# Minibinder design review: ribonuclease VapC

The target was ribonuclease VapC from Planctomycetota.

Target sequence: MLRRTSAPTRSIWRVSVSMISEPVLIDTGAFAAMFDPRDRYHAVCARQFSELPYGKAYACWPVITEAMYLIRRYPQQQLKLLEGLAAGDFPLLELAESDAIGISDVIAKYHDQEVDLADAALVHLANREGIRNVFTFDRRHFAVYRRHDGQPLRLLPDAI

Starting binder: MLRRRTDAEVEALTADELSAEIRELADAGELDDAVAEAFLDALRRSGSPATVRNSYRYGDLFLI

Predicted complex (target, then binder):
Amino acid sequence: MLRRTSAPTRSIWRVSVSMISEPVLIDTGAFAAMFDPRDRYHAVCARQFSELPYGKAYACWPVITEAMYLIRRYPQQQLKLLEGLAAGDFPLLELAESDAIGISDVIAKYHDQEVDLADAALVHLANREGIRNVFTFDRRHFAVYRRHDGQPLRLLPDAI
Amino acid sequence: MLRRRTDAEVEALTADELSAEIRELADAGELDDAVAEAFLDALRRSGSPATVRNSYRYGDLFLI
């Protein structure tokens, strides 16, 4: 609950629901949590989405393909994910043949973690687009990744 | 199902209007109570157009 005084003073009693203005990359686990009401992160996922920059919360096909697989037992949820894509709720960043080198560089750099294609694509896209924010519940893996300038990604939600 | 709206209608949508609809959907079992609370809490803390748009657009995808 917001710890606000009854008066709308210039109060410091702000419970943060802070709108994120910078672009965000959405990880597979966020989609899986969104479309599975039994996922332990389902409600946390909803809260994070309320803060995302609509129109700048991006996905990519490797992530979508993996999410579709993870929710394959729920065909109606698969349809909802695709309807969200078609509506522009998750604009896609495209990958072409020229991106294969950047993706392979990520896989090679993190070979000891057995980075999958979806994670590698996201790290590559973060570098290509200059995007710092990733929406993920896989903090252990994503905390290790670095952008090409050596800086870590900002993991959303900020705390689990 | 959240009531369908054009982009212009979403821009005019208020936090109070959307909150009432979300409560109705949760009461009807069409939205998980914890999810409804997440969006309602966001709307209570910020009635900004951006928060309303997020809750409307993404909230529909959380419907059971």

Every structure and outcome below is a model's prediction, and none was tested by experiment.

## 1. Mutant p.Leu61Phe

Binder Leu61, in helix 4, lay against target Met34, Phe35, Gly84, Asp89 and Phe90. Checked in silico, p.Leu61Phe looked like a downgrade from the starting design, which remained the reference. The ring kept those neighbors and also reached target Lys80. Phenylalanine seemed a reasonable match for this largely hydrophobic patch, and the contacts did not explain the loss.

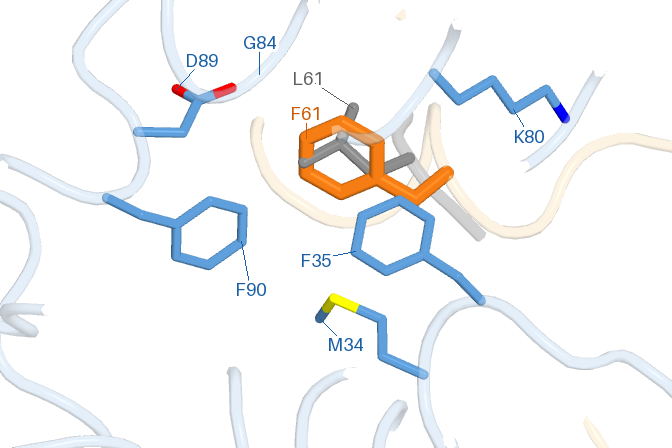
Swap p.Leu61Phe, with the old side chain gray, the new one orange, and target Met34, Phe35, Lys80, Gly84, Asp89 and Phe90 blue. In every panel, a dashed line is a polar contact in that particular model; the discussion ignores those that don't recur across predictions.

## 2. Mutant p.Leu63Glu

Binder Leu63, in the terminal loop, hydrogen-bonded through its backbone to target Lys80. Relative to the reference, p.Leu63Glu made the predicted interaction much weaker. The mutant could not be placed reliably on the target. Glutamate offers the same backbone groups, so that bond alone could not account for the result.

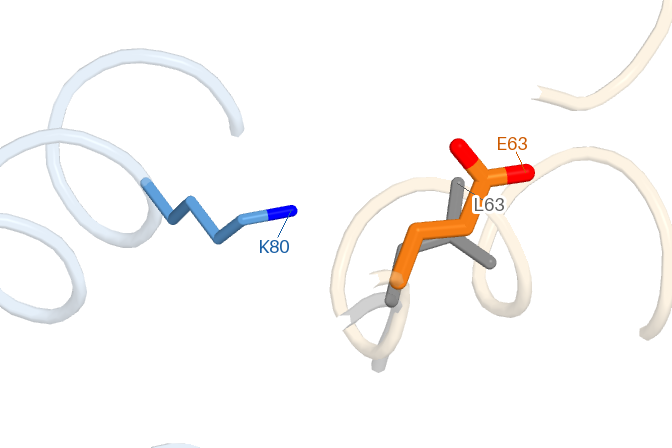
Swap p.Leu63Glu near target Lys80.

## 3. Mutant p.Tyr58Phe

Binder Tyr58, in helix 4, rested on target Phe49, Tyr54, Asp89 and Phe90. With p.Tyr58Phe, the modelled interaction was undermined. The ring kept its aromatic neighbors but lost target Asp89, suggesting that the hydroxyl served the polar edge of this patch.

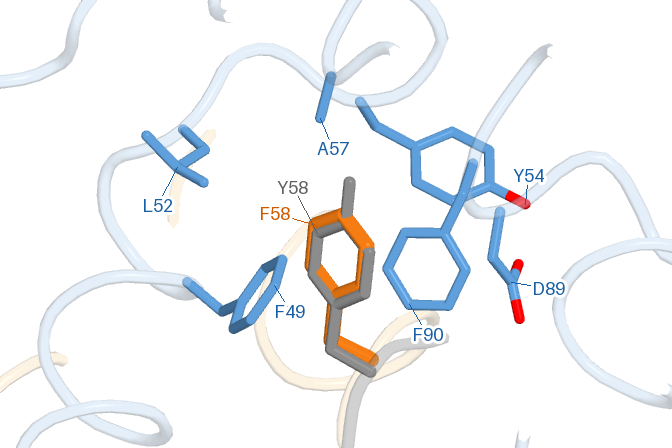
Swap p.Tyr58Phe among target Phe49, Tyr54, Asp89 and Phe90.

## 4. Mutant p.Phe62Trp

Binder Phe62, in helix 4, nestled against target Met34, His42, Cys45 and Ala46. Against this target, p.Phe62Trp was predicted to make a far worse binder. Tryptophan lost target His42, while binder Tyr58 slipped off target Asp89 and binder Leu61 off target Met34. The larger ring probably fitted poorly and displaced its neighbors.

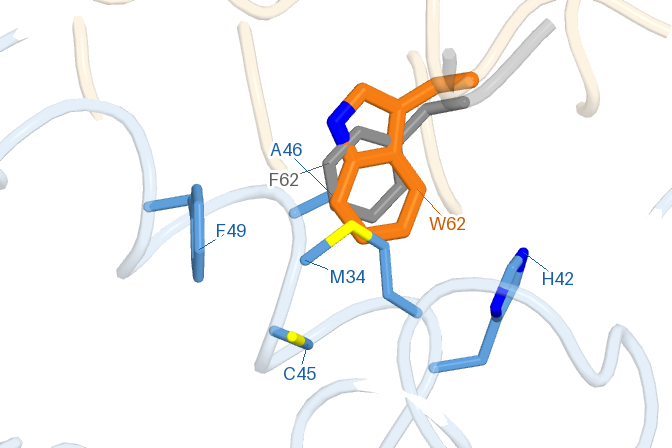
Swap p.Phe62Trp beside target Met34, His42, Cys45 and Ala46.

## 5. Mutant p.Arg45Tyr with p.Arg53Tyr

Binder Arg45, in helix 3, touched target Val17, and binder Arg53, in helix 4, leaned on target Tyr54. The computed change in binding for p.Arg45Tyr with p.Arg53Tyr was a large decrease. No dependable bound arrangement emerged. Trading two flexible, charged side chains for rings may have upset shape or charge balance, but neither swap was isolated.

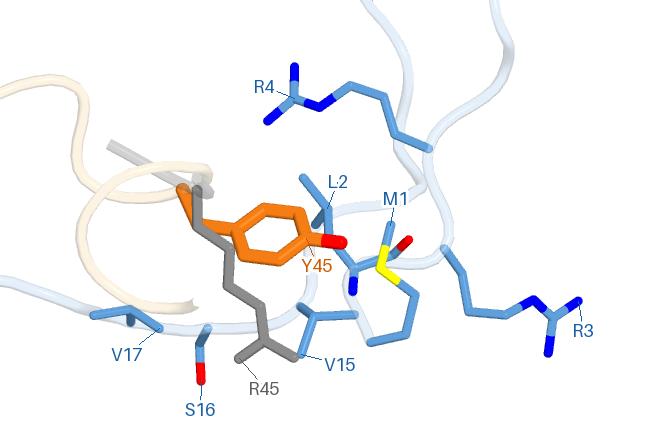
Swap p.Arg45Tyr, overlaid on the reference pose, near target Val15, Ser16 and Val17.

## 6. Mutant p.Arg45Asp with p.Tyr58Gln

Binder Arg45 met target Val17, while binder Tyr58 sat among target Phe49, Tyr54, Asp89 and Phe90. For p.Arg45Asp with p.Tyr58Gln, the prediction was a much worse binder. Its position on the target was uncertain. Removing a ring from an aromatic cluster was a plausible cause, though the charge reversal could have mattered as much.

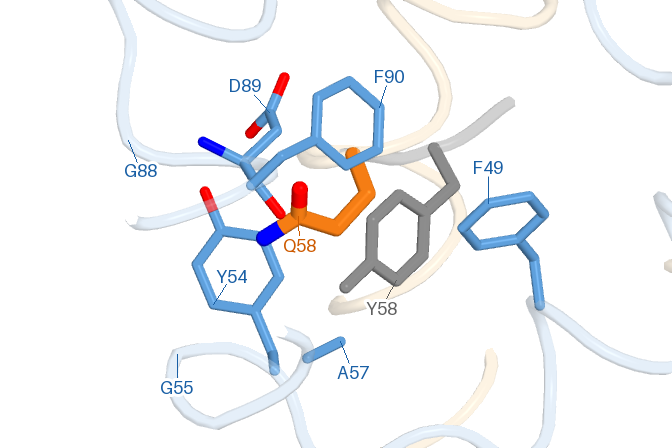
Swap p.Tyr58Gln, overlaid on the reference pose, near target Phe49, Tyr54, Asp89 and Phe90.

## 7. Mutant p.Ala42Asn with p.Arg45His

In binder helix 3, Ala42 only grazed target Val17 and Ser50, while Arg45 rested on that same valine. Checked in silico, p.Ala42Asn with p.Arg45His looked like a downgrade. Binder Asn42 pressed against target Arg47 and Ser50, hydrogen-bonding to the backbone of the first and to the serine, but binder His45 made no lasting contact. The new bonds may not have repaid the loss of arginine, or the asparagine may itself have been unwelcome.

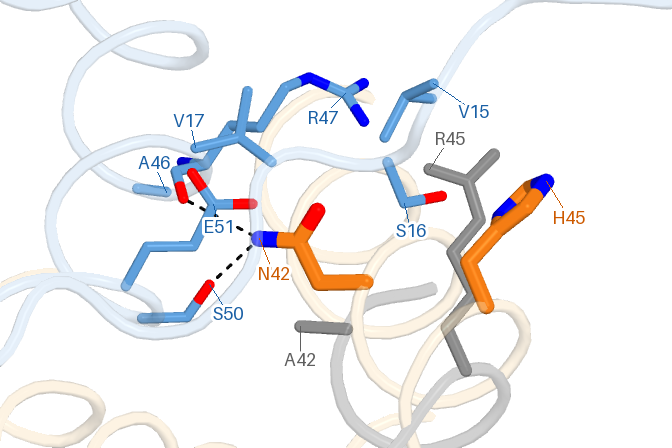
Swaps p.Ala42Asn and p.Arg45His near target Val17, Arg47, Ser50 and Glu51.

## 8. Mutant p.Asp60Lys

Binder Asp60, in helix 4, just brushed target Lys80. Relative to the reference, p.Asp60Lys made the predicted interaction stronger, and this mutant became the new reference. The lysine likewise only skimmed target Lys80, and binder Tyr58 lost its packing against target Asp89, so direct contacts did not explain the gain. A positive charge may have better suited the region around that target aspartate.

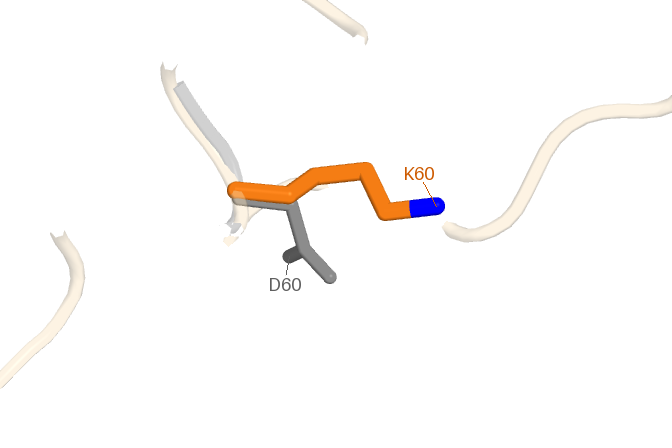
Swap p.Asp60Lys, with no target residue near enough to be drawn.

## 9. Mutant p.Ser55Thr with p.Leu61Phe

In binder helix 4, Ser55 had no persistent target partner, and Leu61 lay against target Met34, Phe35, Gly84, Asp89 and Phe90. Through p.Ser55Thr with p.Leu61Phe, the modelled interaction was reinforced, and both swaps joined p.Asp60Lys in the reference.

Binder Thr55 hydrogen-bonded to target Ser50, and binder Phe61 again added target Lys80. Elsewhere, binder Thr51 settled against target Ser50 and binder Arg57 hydrogen-bonded to target Tyr54, while helix 3 shifted from target His42 and Ala46 toward Ala43. Threonine's methyl group may have helped position its hydroxyl. Because p.Leu61Phe had fared worse alone in the starting design, context seemed to matter, but threonine was never tried separately and Lys60 was now present too.

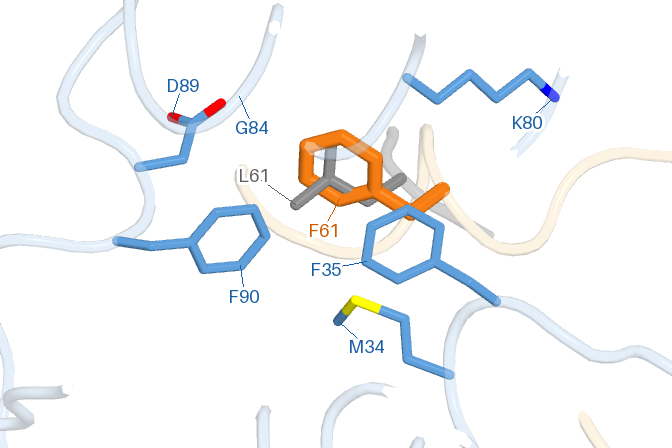
Swap p.Leu61Phe among target Met34, Phe35, Lys80, Gly84, Asp89 and Phe90.

## 10. Mutant p.Ala38Trp with p.Ser46Trp

Binder Ala38, in helix 3, sat against target Ala43 and Arg47, and binder Ser46, in the following loop, scarcely reached target Met19. Together, p.Ala38Trp and p.Ser46Trp made for a far worse predicted binder. Binder Trp38 gained no partners, while binder Trp46 met target Trp13 and Val17. Binder Arg45 lost its salt bridge to target Glu51, and binder Thr51 left target Ser50. Either bulky ring could have pushed the binder out of register.

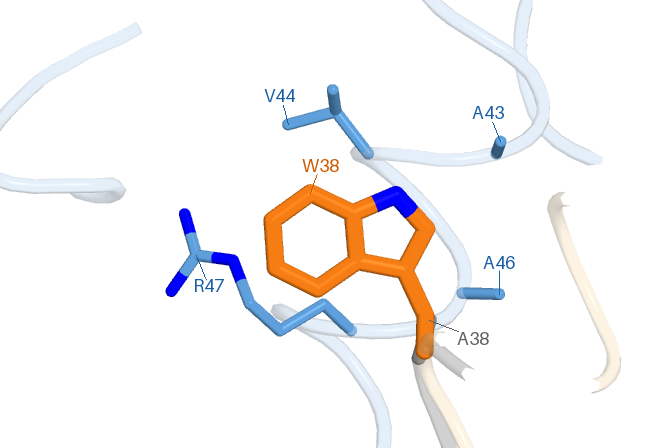
Swap p.Ala38Trp beside target Ala43, Val44, Ala46 and Arg47.

## 11. Mutant p.Phe62Ile

Binder Phe62 still occupied the site formed by target Met34, His42, Cys45 and Ala46. The computed effect of p.Phe62Ile on binding was a steep decrease. Isoleucine gained a backbone hydrogen bond to target His42 but no longer reached Cys45. Binder Asp41 gained a salt bridge to target Arg47, while binder Arg45 lost its own to target Glu51. Taken with the tryptophan result, this suggested a site closely matched to phenylalanine's size and shape.

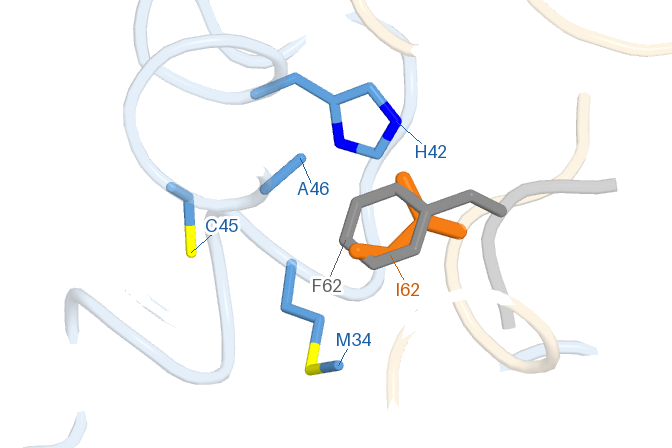
Swap p.Phe62Ile beside target Met34, His42, Cys45 and Ala46.

## 12. Mutant p.Phe61Met

Binder Phe61 spanned target Met34, Phe35, Lys80, Gly84, Asp89 and Phe90. For p.Phe61Met, the model gave a much worse binder. Methionine lost target Lys80 and Gly84, and the hydrogen bonds from binder Thr55 to target Ser50 and binder Arg57 to target Tyr54 disappeared. The slender, flexible chain probably seated helix 4 less firmly. Both leucine and phenylalanine had reached target Gly84.

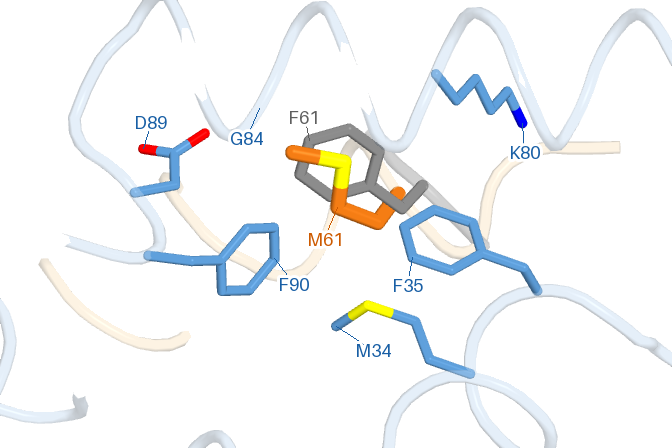
Swap p.Phe61Met among target Met34, Phe35, Lys80, Gly84, Asp89 and Phe90.

## 13. Mutant p.Asp41Ser with p.Tyr58Phe

Binder Asp41, in helix 3, made glancing contact with target Arg47. Binder Tyr58 now lay against target Met34, Phe49 and Phe90 and hydrogen-bonded to the Asp89 backbone. Checked in silico, p.Asp41Ser with p.Tyr58Phe looked like a downgrade. Binder Ser41 found no stable partner, and binder Phe58 traded target Met34 for Tyr54 and lost the hydrogen bond. This agreed with mutant 3 in suggesting a useful hydroxyl, although the serine may have contributed.

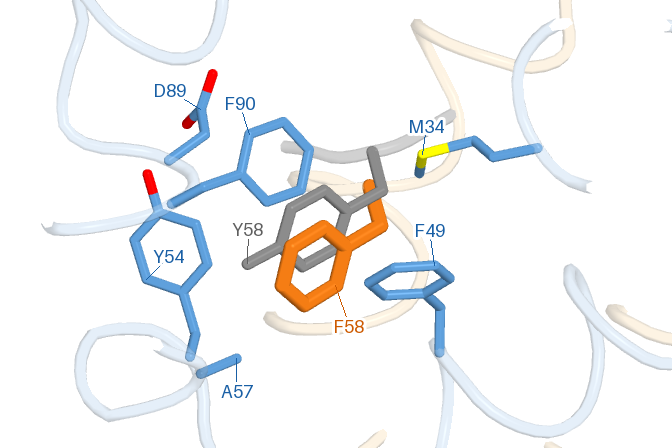
Swap p.Tyr58Phe among target Met34, Phe49, Tyr54, Asp89 and Phe90.

## 14. Mutant p.Asp41Phe

Binder Asp41 lay at the edge of contact with target Arg47. Relative to the reference, p.Asp41Phe made the predicted interaction weaker. The ring did pack against that arginine, but binder Thr51 left target Ser50, and binder Arg57 lost its hydrogen bond to target Tyr54 and its packing on Asp89. As with serine, giving up a negative charge near the target's arginine may have been costly.

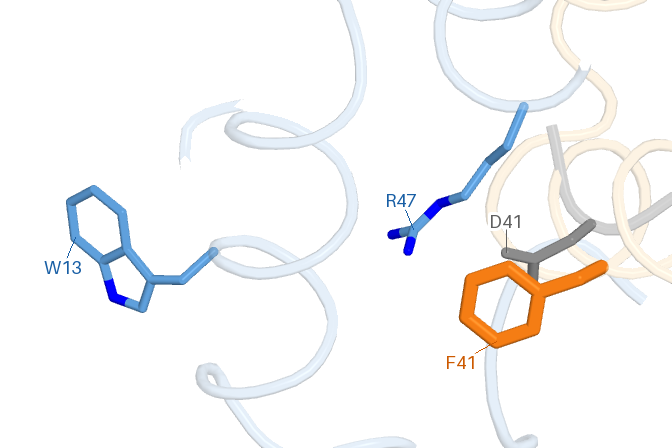
Swap p.Asp41Phe near target Trp13 and Arg47.

## 15. Mutant p.Arg44Tyr

Binder Arg44, in helix 3, had no regular contact with the target. With p.Arg44Tyr, the modelled interaction was undermined. Tyrosine found no partner either. Among several shifts, binder Asp41 paired with target Arg47, binder Arg45 lost its salt bridge to target Glu51, and binder Thr51 and Thr55 lost their links to target Ser50. The effect seemed indirect, and its cause was unclear.

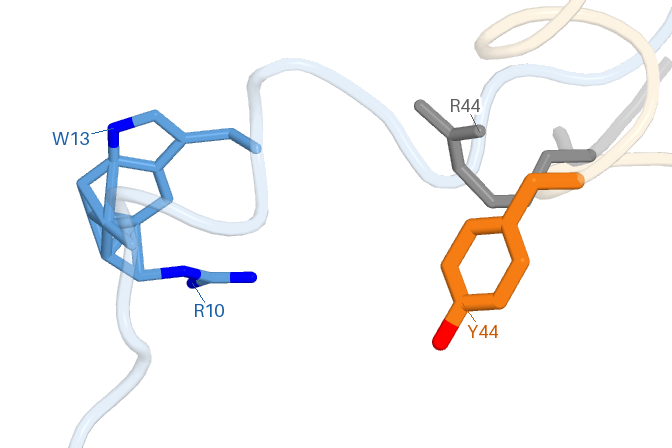
Swap p.Arg44Tyr near target Arg10 and Trp13.

## 16. Mutant p.Ala42His

Binder Ala42 lightly touched target Arg47, Ser50 and Glu51. Against this target, p.Ala42His was expected to make a far worse binder. Histidine packed against target Ser50 and Glu51 and hydrogen-bonded to the serine. However, the binder's Arg45 lost target Glu51, its Thr51 lost target Ser50, and its Arg53 lost target Tyr54. A larger side chain here probably crowded out more useful contacts, which would also fit the asparagine in mutant 7.

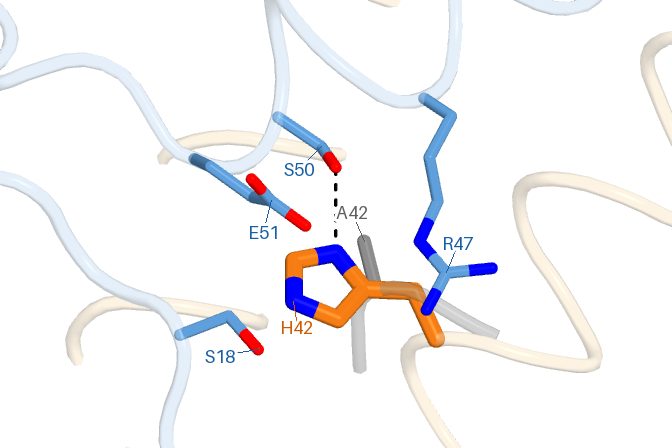
Swap p.Ala42His beside target Arg47, Ser50 and Glu51.

## The best design and what the target wants

The best design was mutant 9, carrying p.Ser55Thr, p.Asp60Lys and p.Leu61Phe. It was predicted to be a far better binder than the starting design, with a confidently modelled interface.

Final binder: MLRRRTDAEVEALTADELSAEIRELADAGELDDAVAEAFLDALRRSGSPATVRNTYRYGKFFLI

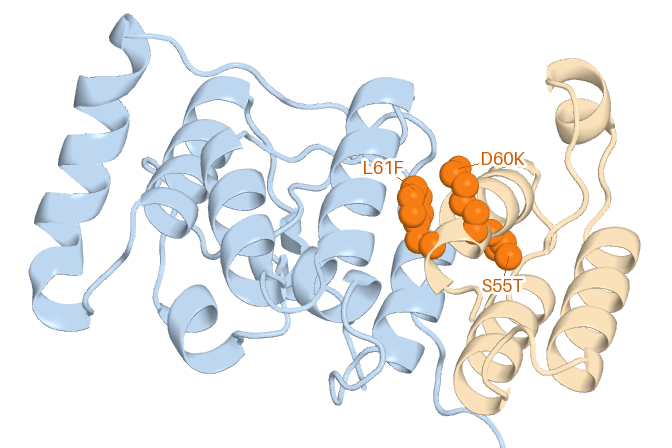
The final complex, with the target pale blue, the binder pale orange and the side chains that differ from the start as orange spheres.

The predictions favored an aromatic core on binder helix 4. Position 62 preferred phenylalanine against target Met34, His42, Cys45 and Ala46. Position 58 preferred tyrosine, with its ring beside target Phe49 and Phe90 and its hydroxyl available to the Asp89 backbone. Position 61 suited a hydrophobic side chain reaching from target Phe35 to Gly84: leucine at first, and phenylalanine in the company of binder Thr55 and Lys60.

Around that core, the predictions favored polar side chains. In the final model, binder Asn54 hydrogen-bonded to the backbone of target Ser50 and Leu52, and binder Thr55 to Ser50. Binder Arg57 and Lys60 formed salt bridges with target Asp89, and binder Arg45 with target Glu51. Of these positions, only 60 was swapped on its own.

The predictions argued against enlarging binder Ala42, introducing tryptophans together at 38 and 46, or putting rings at 41 or 44 or glutamate at 63. Above all, they favored preserving the fit of helix 4, since new contacts from helix 3 repeatedly came with lost contacts elsewhere and weaker computed binding.